Antibody substitutions at the surface of the thioesterase YbgC

The target was YbgC, an acyl-CoA thioester hydrolase from Pseudomonadota, and the binder was an antibody Fv. Every structure and every statement about binding here comes from computational prediction, with nothing measured.

Target sequence: MTNTAHIANAHHQWQVRVYWEDTDAGGIVFYANYLKFFERARTEWLRTLGLQQAHMQQALGGMFVVSDTSVRYHRPSRLDDALQIYTELVVCGKATLTLKQSAWLDTDLVSEARIRIGWVNSHTLKPTRLPSALLDTLVNAPRT

Starting antibody: VH: EVQLQQSGTVLARPGTSVKMSCKASGYILKDYATHWVKQRPGQGLEWIGSIVPMFGMLNYKQKFKGKAKLTAVTSASTAYMEVNSLTNEDSAVYYCTRTNKYGVIAYWGQGTLVTVSA VL: DIQMTQTTSSLSASLGDRVTIGCRASQDVDEYLNWYQQKPDGAVRLLIYYVNNLHSGVPSRFSGSGSGTHFSLTISNLEQEDIGTYFCHQNYDEASTFGSGTKLEIK

Residues are numbered sequentially along each chain, without an antibody numbering scheme. The site comprised the target's helix from His55 to Leu60 with its flanking loops, a stretch from Asn121 to Lys126, and the turn from Pro131 into a second helix. The heavy chain covered the first helix, and both chains reached the other parts. Each variant was compared with the parent sequence, meaning the best design up to that point.

1. Once heavy-chain A33V, T99L and G103D and light-chain E94P were introduced, the predicted interaction weakened greatly, and the parent was kept. Heavy-chain Ala33, Thr99 and Gly103 had grazed the target's Ala59 or Gly61, while light-chain Glu94 had hydrogen-bonded to its Ser132. The variant could not be placed reliably, so its contacts are unknown. Crowding by larger side chains and proline's inability to make those bonds are both plausible causes.

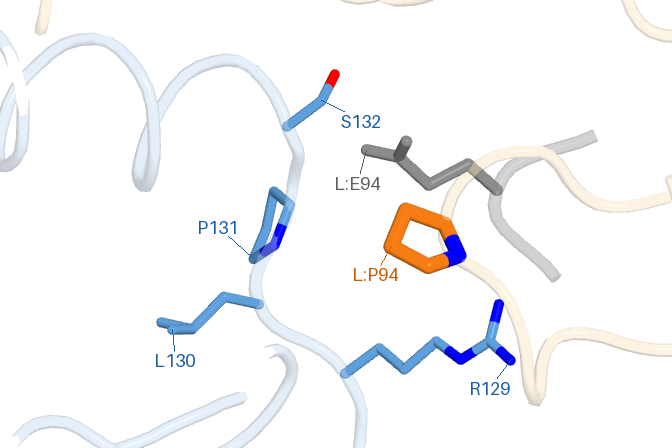
Light-chain E94P is shown near target Pro131 and Ser132, with the old side chain gray, the new one orange and target residues blue. Here and below, any dashes link polar atoms that lie close in one sampled model; some don't hold up in repeat predictions, and the text doesn't count them.

2. The sequence containing heavy-chain M54Q was predicted to bind about as tightly as the parent, which stayed in place. In CDR-H2, methionine had rested against the target's His55, whereas the more polar glutamine only brushed His55 and Gln52. The methionine contact therefore seemed to contribute little.

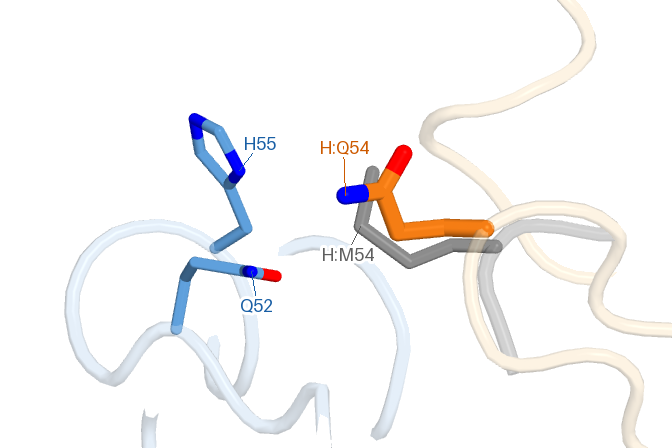
Heavy-chain M54Q is shown with target Gln52 and His55.

3. Incorporating light-chain D30S and E94D left predicted affinity essentially unaltered, and neither was retained. Ser30 gave up the salt bridge to the target's Lys126, while the shorter Asp94 preserved the hydrogen bonds to target Ser132. Light-chain Asp93 also gained a salt bridge to target Arg129, which may have offset the lost one.

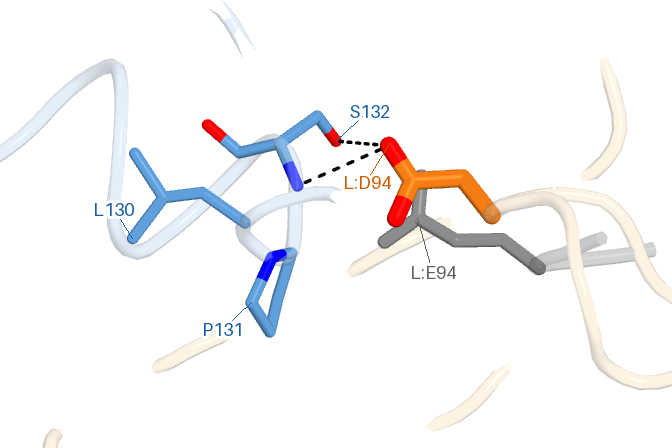
Light-chain E94D is shown with target Leu130, Pro131 and Ser132.

4. With heavy-chain F55V and Y102K, predicted binding deteriorated relative to the parent, so both were dropped. Phe55 had nestled among the target's Gly50, Leu51, His55, Met56, Ala59 and Leu60, but valine reached only Leu51. In CDR-H3, Lys102 hydrogen-bonded to target His123 but lacked the tyrosine's contacts with Asn121 and Ser122. Underfilling the largely hydrophobic patch was a likely cost, although the substitutions were not tested apart.

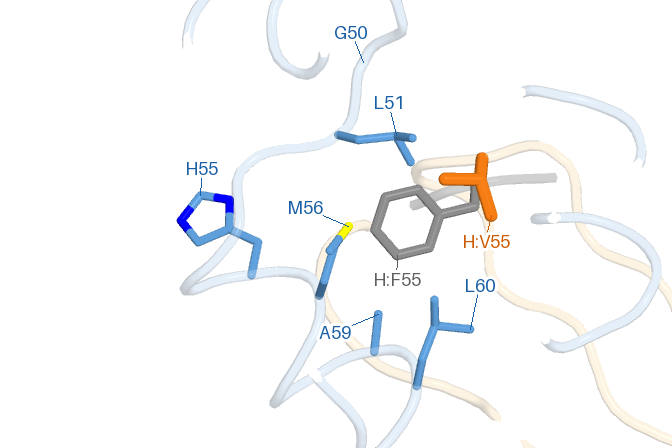
Heavy-chain F55V is shown with target Leu51, His55, Met56, Ala59 and Leu60.

5. The variant with heavy-chain G103S and light-chain N53R was predicted to bind worse and was discarded. Ser103 remained marginal, near the target's Leu60 and Gly61. Arg53 lay against target His123 without the hydrogen bond asparagine had made. These modest changes do not clearly explain the decline.

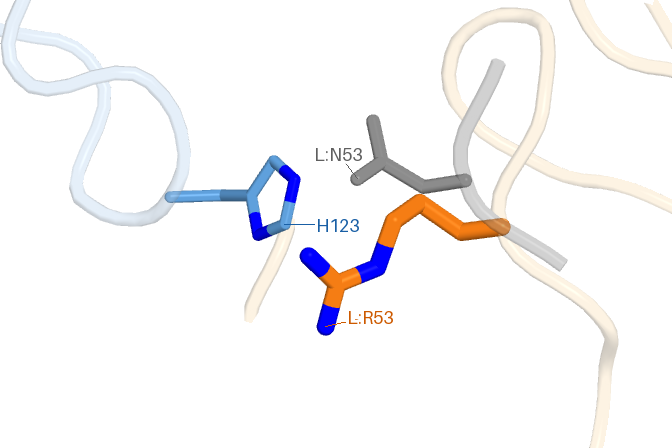
Light-chain N53R is shown with target His123.

6. Once heavy-chain Y32H was introduced, the modelled interaction persisted at about the same strength, and the parent was kept. In CDR-H1, histidine still lay against the target's Gln58 but lost the tyrosine's hydrogen bond to it. A ring at this position appeared to suffice without that bond.

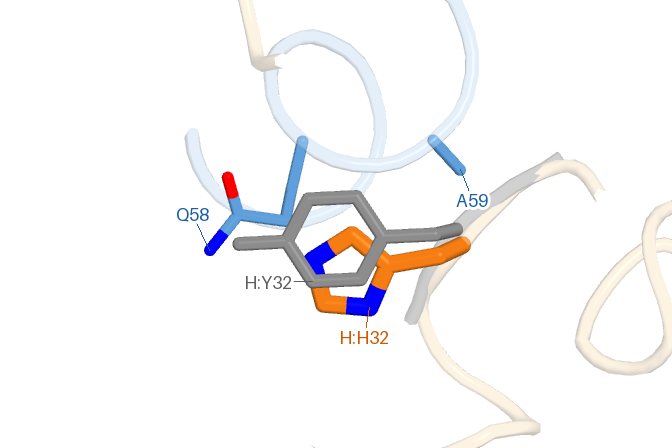
Heavy-chain Y32H is shown with target Gln58 and Ala59.

7. The sequence containing heavy-chain D31Y and K101E was predicted to bind more tightly and became the parent. Tyr31 kept the backbone hydrogen bond to the target's Ala59 and added contact with His55, which suits an aromatic ring. Nearby, heavy-chain Val52 gained contact with target Ala59, and Met54 with target Gln52. Glu101 retained the backbone hydrogen bond to target Ser122 despite the charge reversal. Fuller coverage of the helix may explain the gain, but neither substitution was isolated.

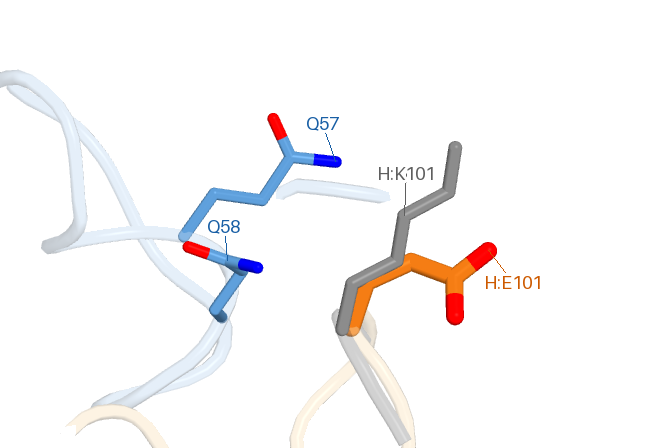
Heavy-chain K101E is shown with target Gln57 and Gln58.

8. Incorporating light-chain Y32S and Y50H reduced predicted affinity, and both were rejected. Tyr32 had lain against the target's Asn121 and Thr124 and hydrogen-bonded to the latter, whereas serine made no lasting contact. His50 hydrogen-bonded to target His123 but lost the tyrosine's hold on Asn121. The smaller side chains probably left this polar stretch poorly covered.

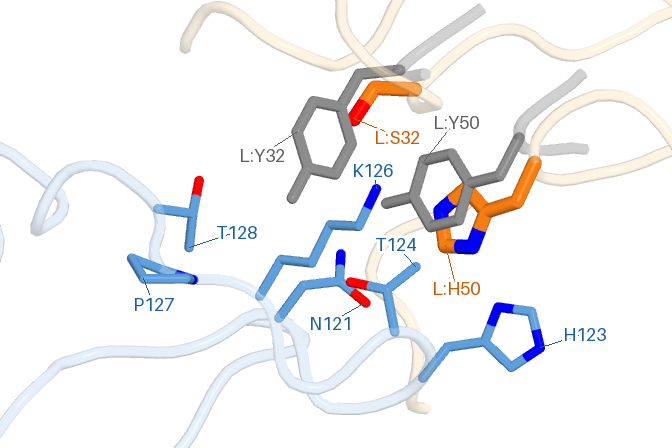
Light-chain Y32S and Y50H are shown with target Asn121, His123, Thr124 and Lys126.

9. With heavy-chain N59T, predicted binding improved over the parent, and the substitution was carried forward. In CDR-H2, asparagine had made no consistent contact, and threonine only grazed the target's Ser132. Heavy-chain Tyr102 even lost its backbone hydrogen bond to target Asn121. The benefit belonged to this one substitution, yet the contacts do not explain it.

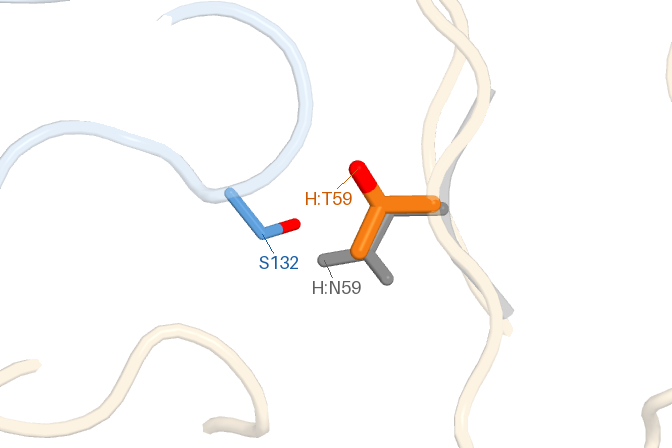
Heavy-chain N59T is shown with target Ser132.

10. The variant with heavy-chain Y31D and M54L and light-chain Y32N and V51A was predicted to bind worse, leaving the parent unchanged. Restoring Asp31 lost the contact with the target's His55 and the backbone bond to Ala59. Leu54 kept target His55 but not Gln52. Light-chain Asn32 only brushed target Asn121 and no longer held Thr124, while position 51 stayed off the interface. Removing the tyrosines seems the likeliest cause.

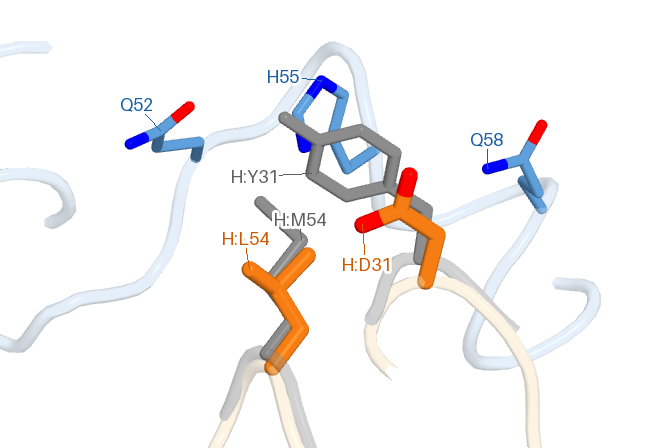
Heavy-chain Y31D and M54L are shown with target Gln52, His55 and Gln58.

11. Once heavy-chain Y31W and light-chain Y32F were introduced, the predicted interaction weakened sharply, and neither was kept. Trp31 preserved the contacts with the target's His55 and Ala59. Phe32, lacking a hydroxyl, still met target Asn121 but lost both the contact and the hydrogen bond with Thr124. This suggests that the hydroxyl mattered, although a cost from the bulkier tryptophan cannot be excluded.

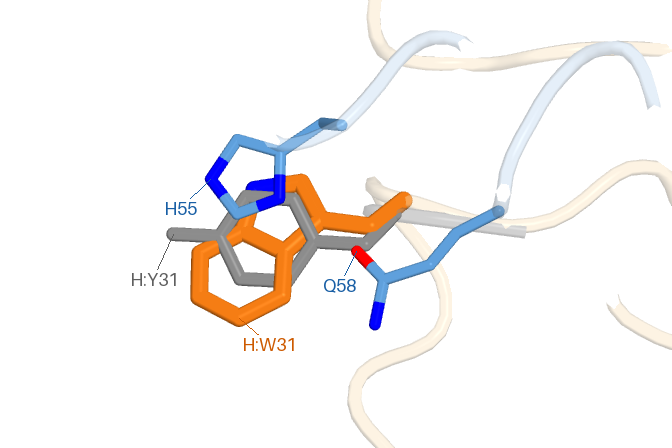
Heavy-chain Y31W is shown with target His55 and Gln58.

12. The sequence containing heavy-chain V52A and F55K was predicted to bind far more loosely and was set aside. Ala52 kept only a faint touch on the target's Leu60, which valine had covered. Lys55 left the phenylalanine's patch and hydrogen-bonded to the backbone of target Leu49. A charged, flexible side chain is a poor match for leucine and methionine, and the new bond apparently did not make up for the lost nonpolar contact.

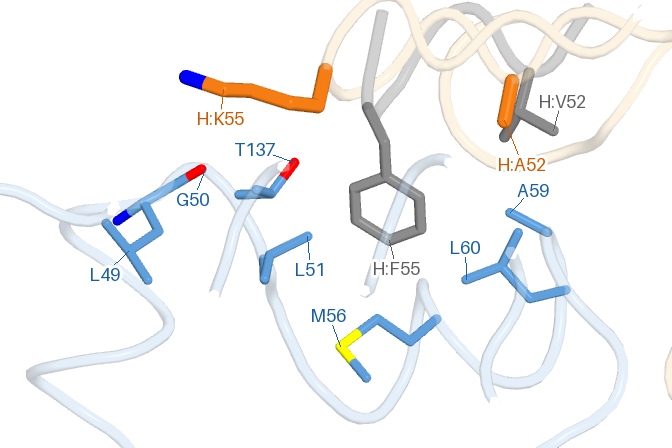
Heavy-chain V52A and F55K are shown with target Leu49, Leu51, Met56, Ala59 and Leu60.

13. Incorporating heavy-chain A33L and light-chain Y32R, Y49W and Y50H greatly reduced predicted affinity, and the parent stood. No dependable binding arrangement emerged, so the new contacts could not be read. The variant removed both light-chain tyrosines that had held the target's Asn121, and enlarged residues at the margins of target Ala59 and His123. Any of these changes could have contributed.

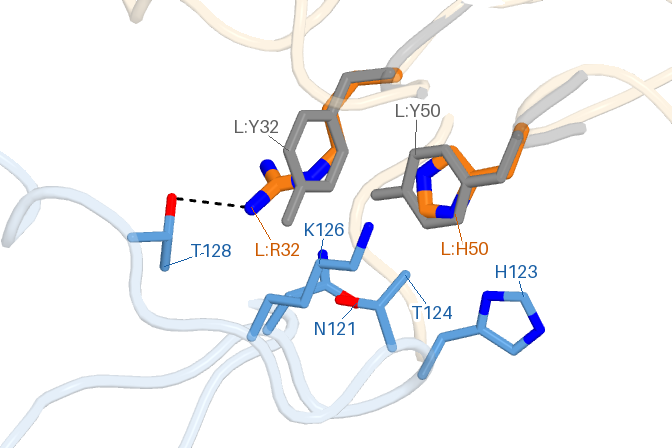
Light-chain Y32R and Y50H are shown with target Asn121, His123, Thr124 and Lys126.

14. With heavy-chain M57Y and light-chain D30A, Y49S and E94S, predicted binding deteriorated severely, and all were dropped. Tyr57 kept the methionine's contacts with the target's Ala133 and Leu134, adding Leu60 and a hydrogen bond to Thr137. In the light chain, however, Ala30 lost the salt bridge to target Lys126, Ser49 no longer reached target His123, and Ser94 lost the bonds to target Ser132. Since variant 3 tolerated losing Asp30 while keeping an acid at 94, the latter position is a plausible suspect.

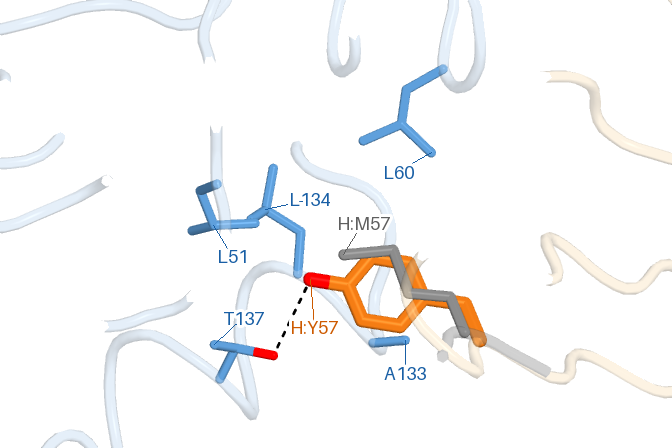
Heavy-chain M57Y is shown with target Leu60, Ala133, Leu134 and Thr137.

15. The variant with heavy-chain M54I and N100T and light-chain H55Q and N91F was predicted to bind better and became the parent. Ile54 kept the target's His55 but released Gln52, and Thr100 grazed target Gln58 as asparagine had. Neither light-chain position made sustained contact before or after. Elsewhere, heavy-chain Phe55 gained target His55, heavy-chain Met57 gained target Leu60, and light-chain Tyr50 gained target Thr124, although light-chain Asn53 lost its bond to target His123. The substitutions may have helped indirectly by settling the loops, but none can be credited alone.

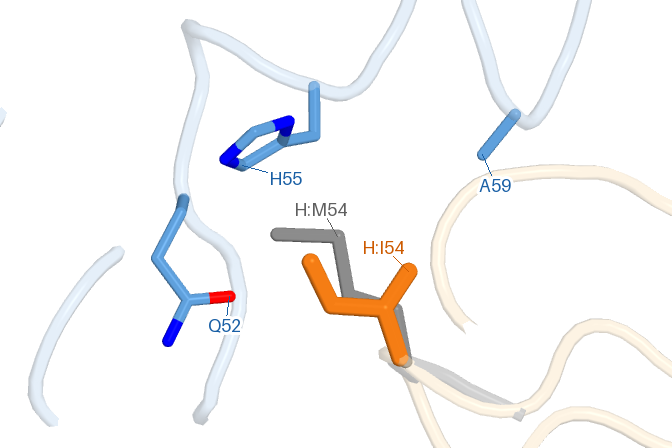
Heavy-chain M54I is shown with target Gln52, His55 and Ala59.

Variant 15 was the best design overall, with a confidently modelled interface and far better predicted binding than the start. It carried heavy-chain D31Y, M54I, N59T, N100T and K101E, and light-chain H55Q and N91F.

Final antibody: VH: EVQLQQSGTVLARPGTSVKMSCKASGYILKYYATHWVKQRPGQGLEWIGSIVPIFGMLTYKQKFKGKAKLTAVTSASTAYMEVNSLTNEDSAVYYCTRTTEYGVIAYWGQGTLVTVSA VL: DIQMTQTTSSLSASLGDRVTIGCRASQDVDEYLNWYQQKPDGAVRLLIYYVNNLQSGVPSRFSGSGSGTHFSLTISNLEQEDIGTYFCHQFYDEASTFGSGTKLEIK

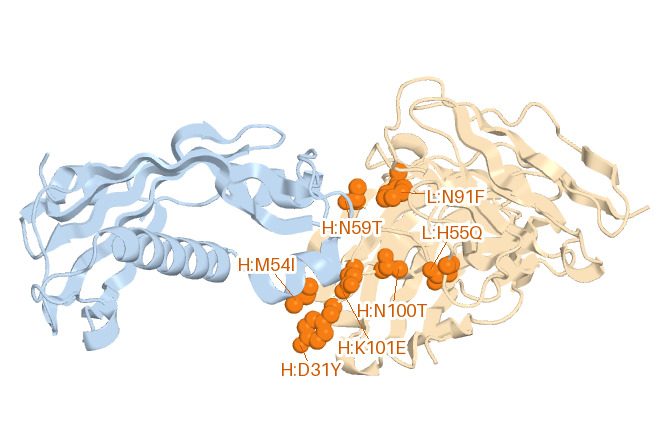
The final complex is shown with the target pale blue, the binder pale orange and side chains that differ from the start as orange spheres.

Along the target's first helix, the predictions favor aromatic and nonpolar coverage from the heavy chain: Phe55 in the patch around Leu51, Met56 and Leu60, supported by Val52 and Met57, with Tyr31 against target His55 and a ring at 32 against target Gln58. Heavy-chain position 54 was more permissive, and threonine was preferred to asparagine at 59.

Across the target's Asn121 to Thr124, they favor light-chain Tyr32 and Tyr50, which combine broad rings with hydrogen-bonding hydroxyls, alongside heavy-chain Tyr102. They also favor light-chain acids, at 30 or 31 for target Lys126 and at 94 for target Ser132.

The changes to avoid appear to be shrinking or charging heavy-chain Phe55, replacing light-chain Tyr32, removing the acid at light-chain 94 and enlarging heavy-chain Ala33. Each was tested only alongside other substitutions, so these cautions remain inferences.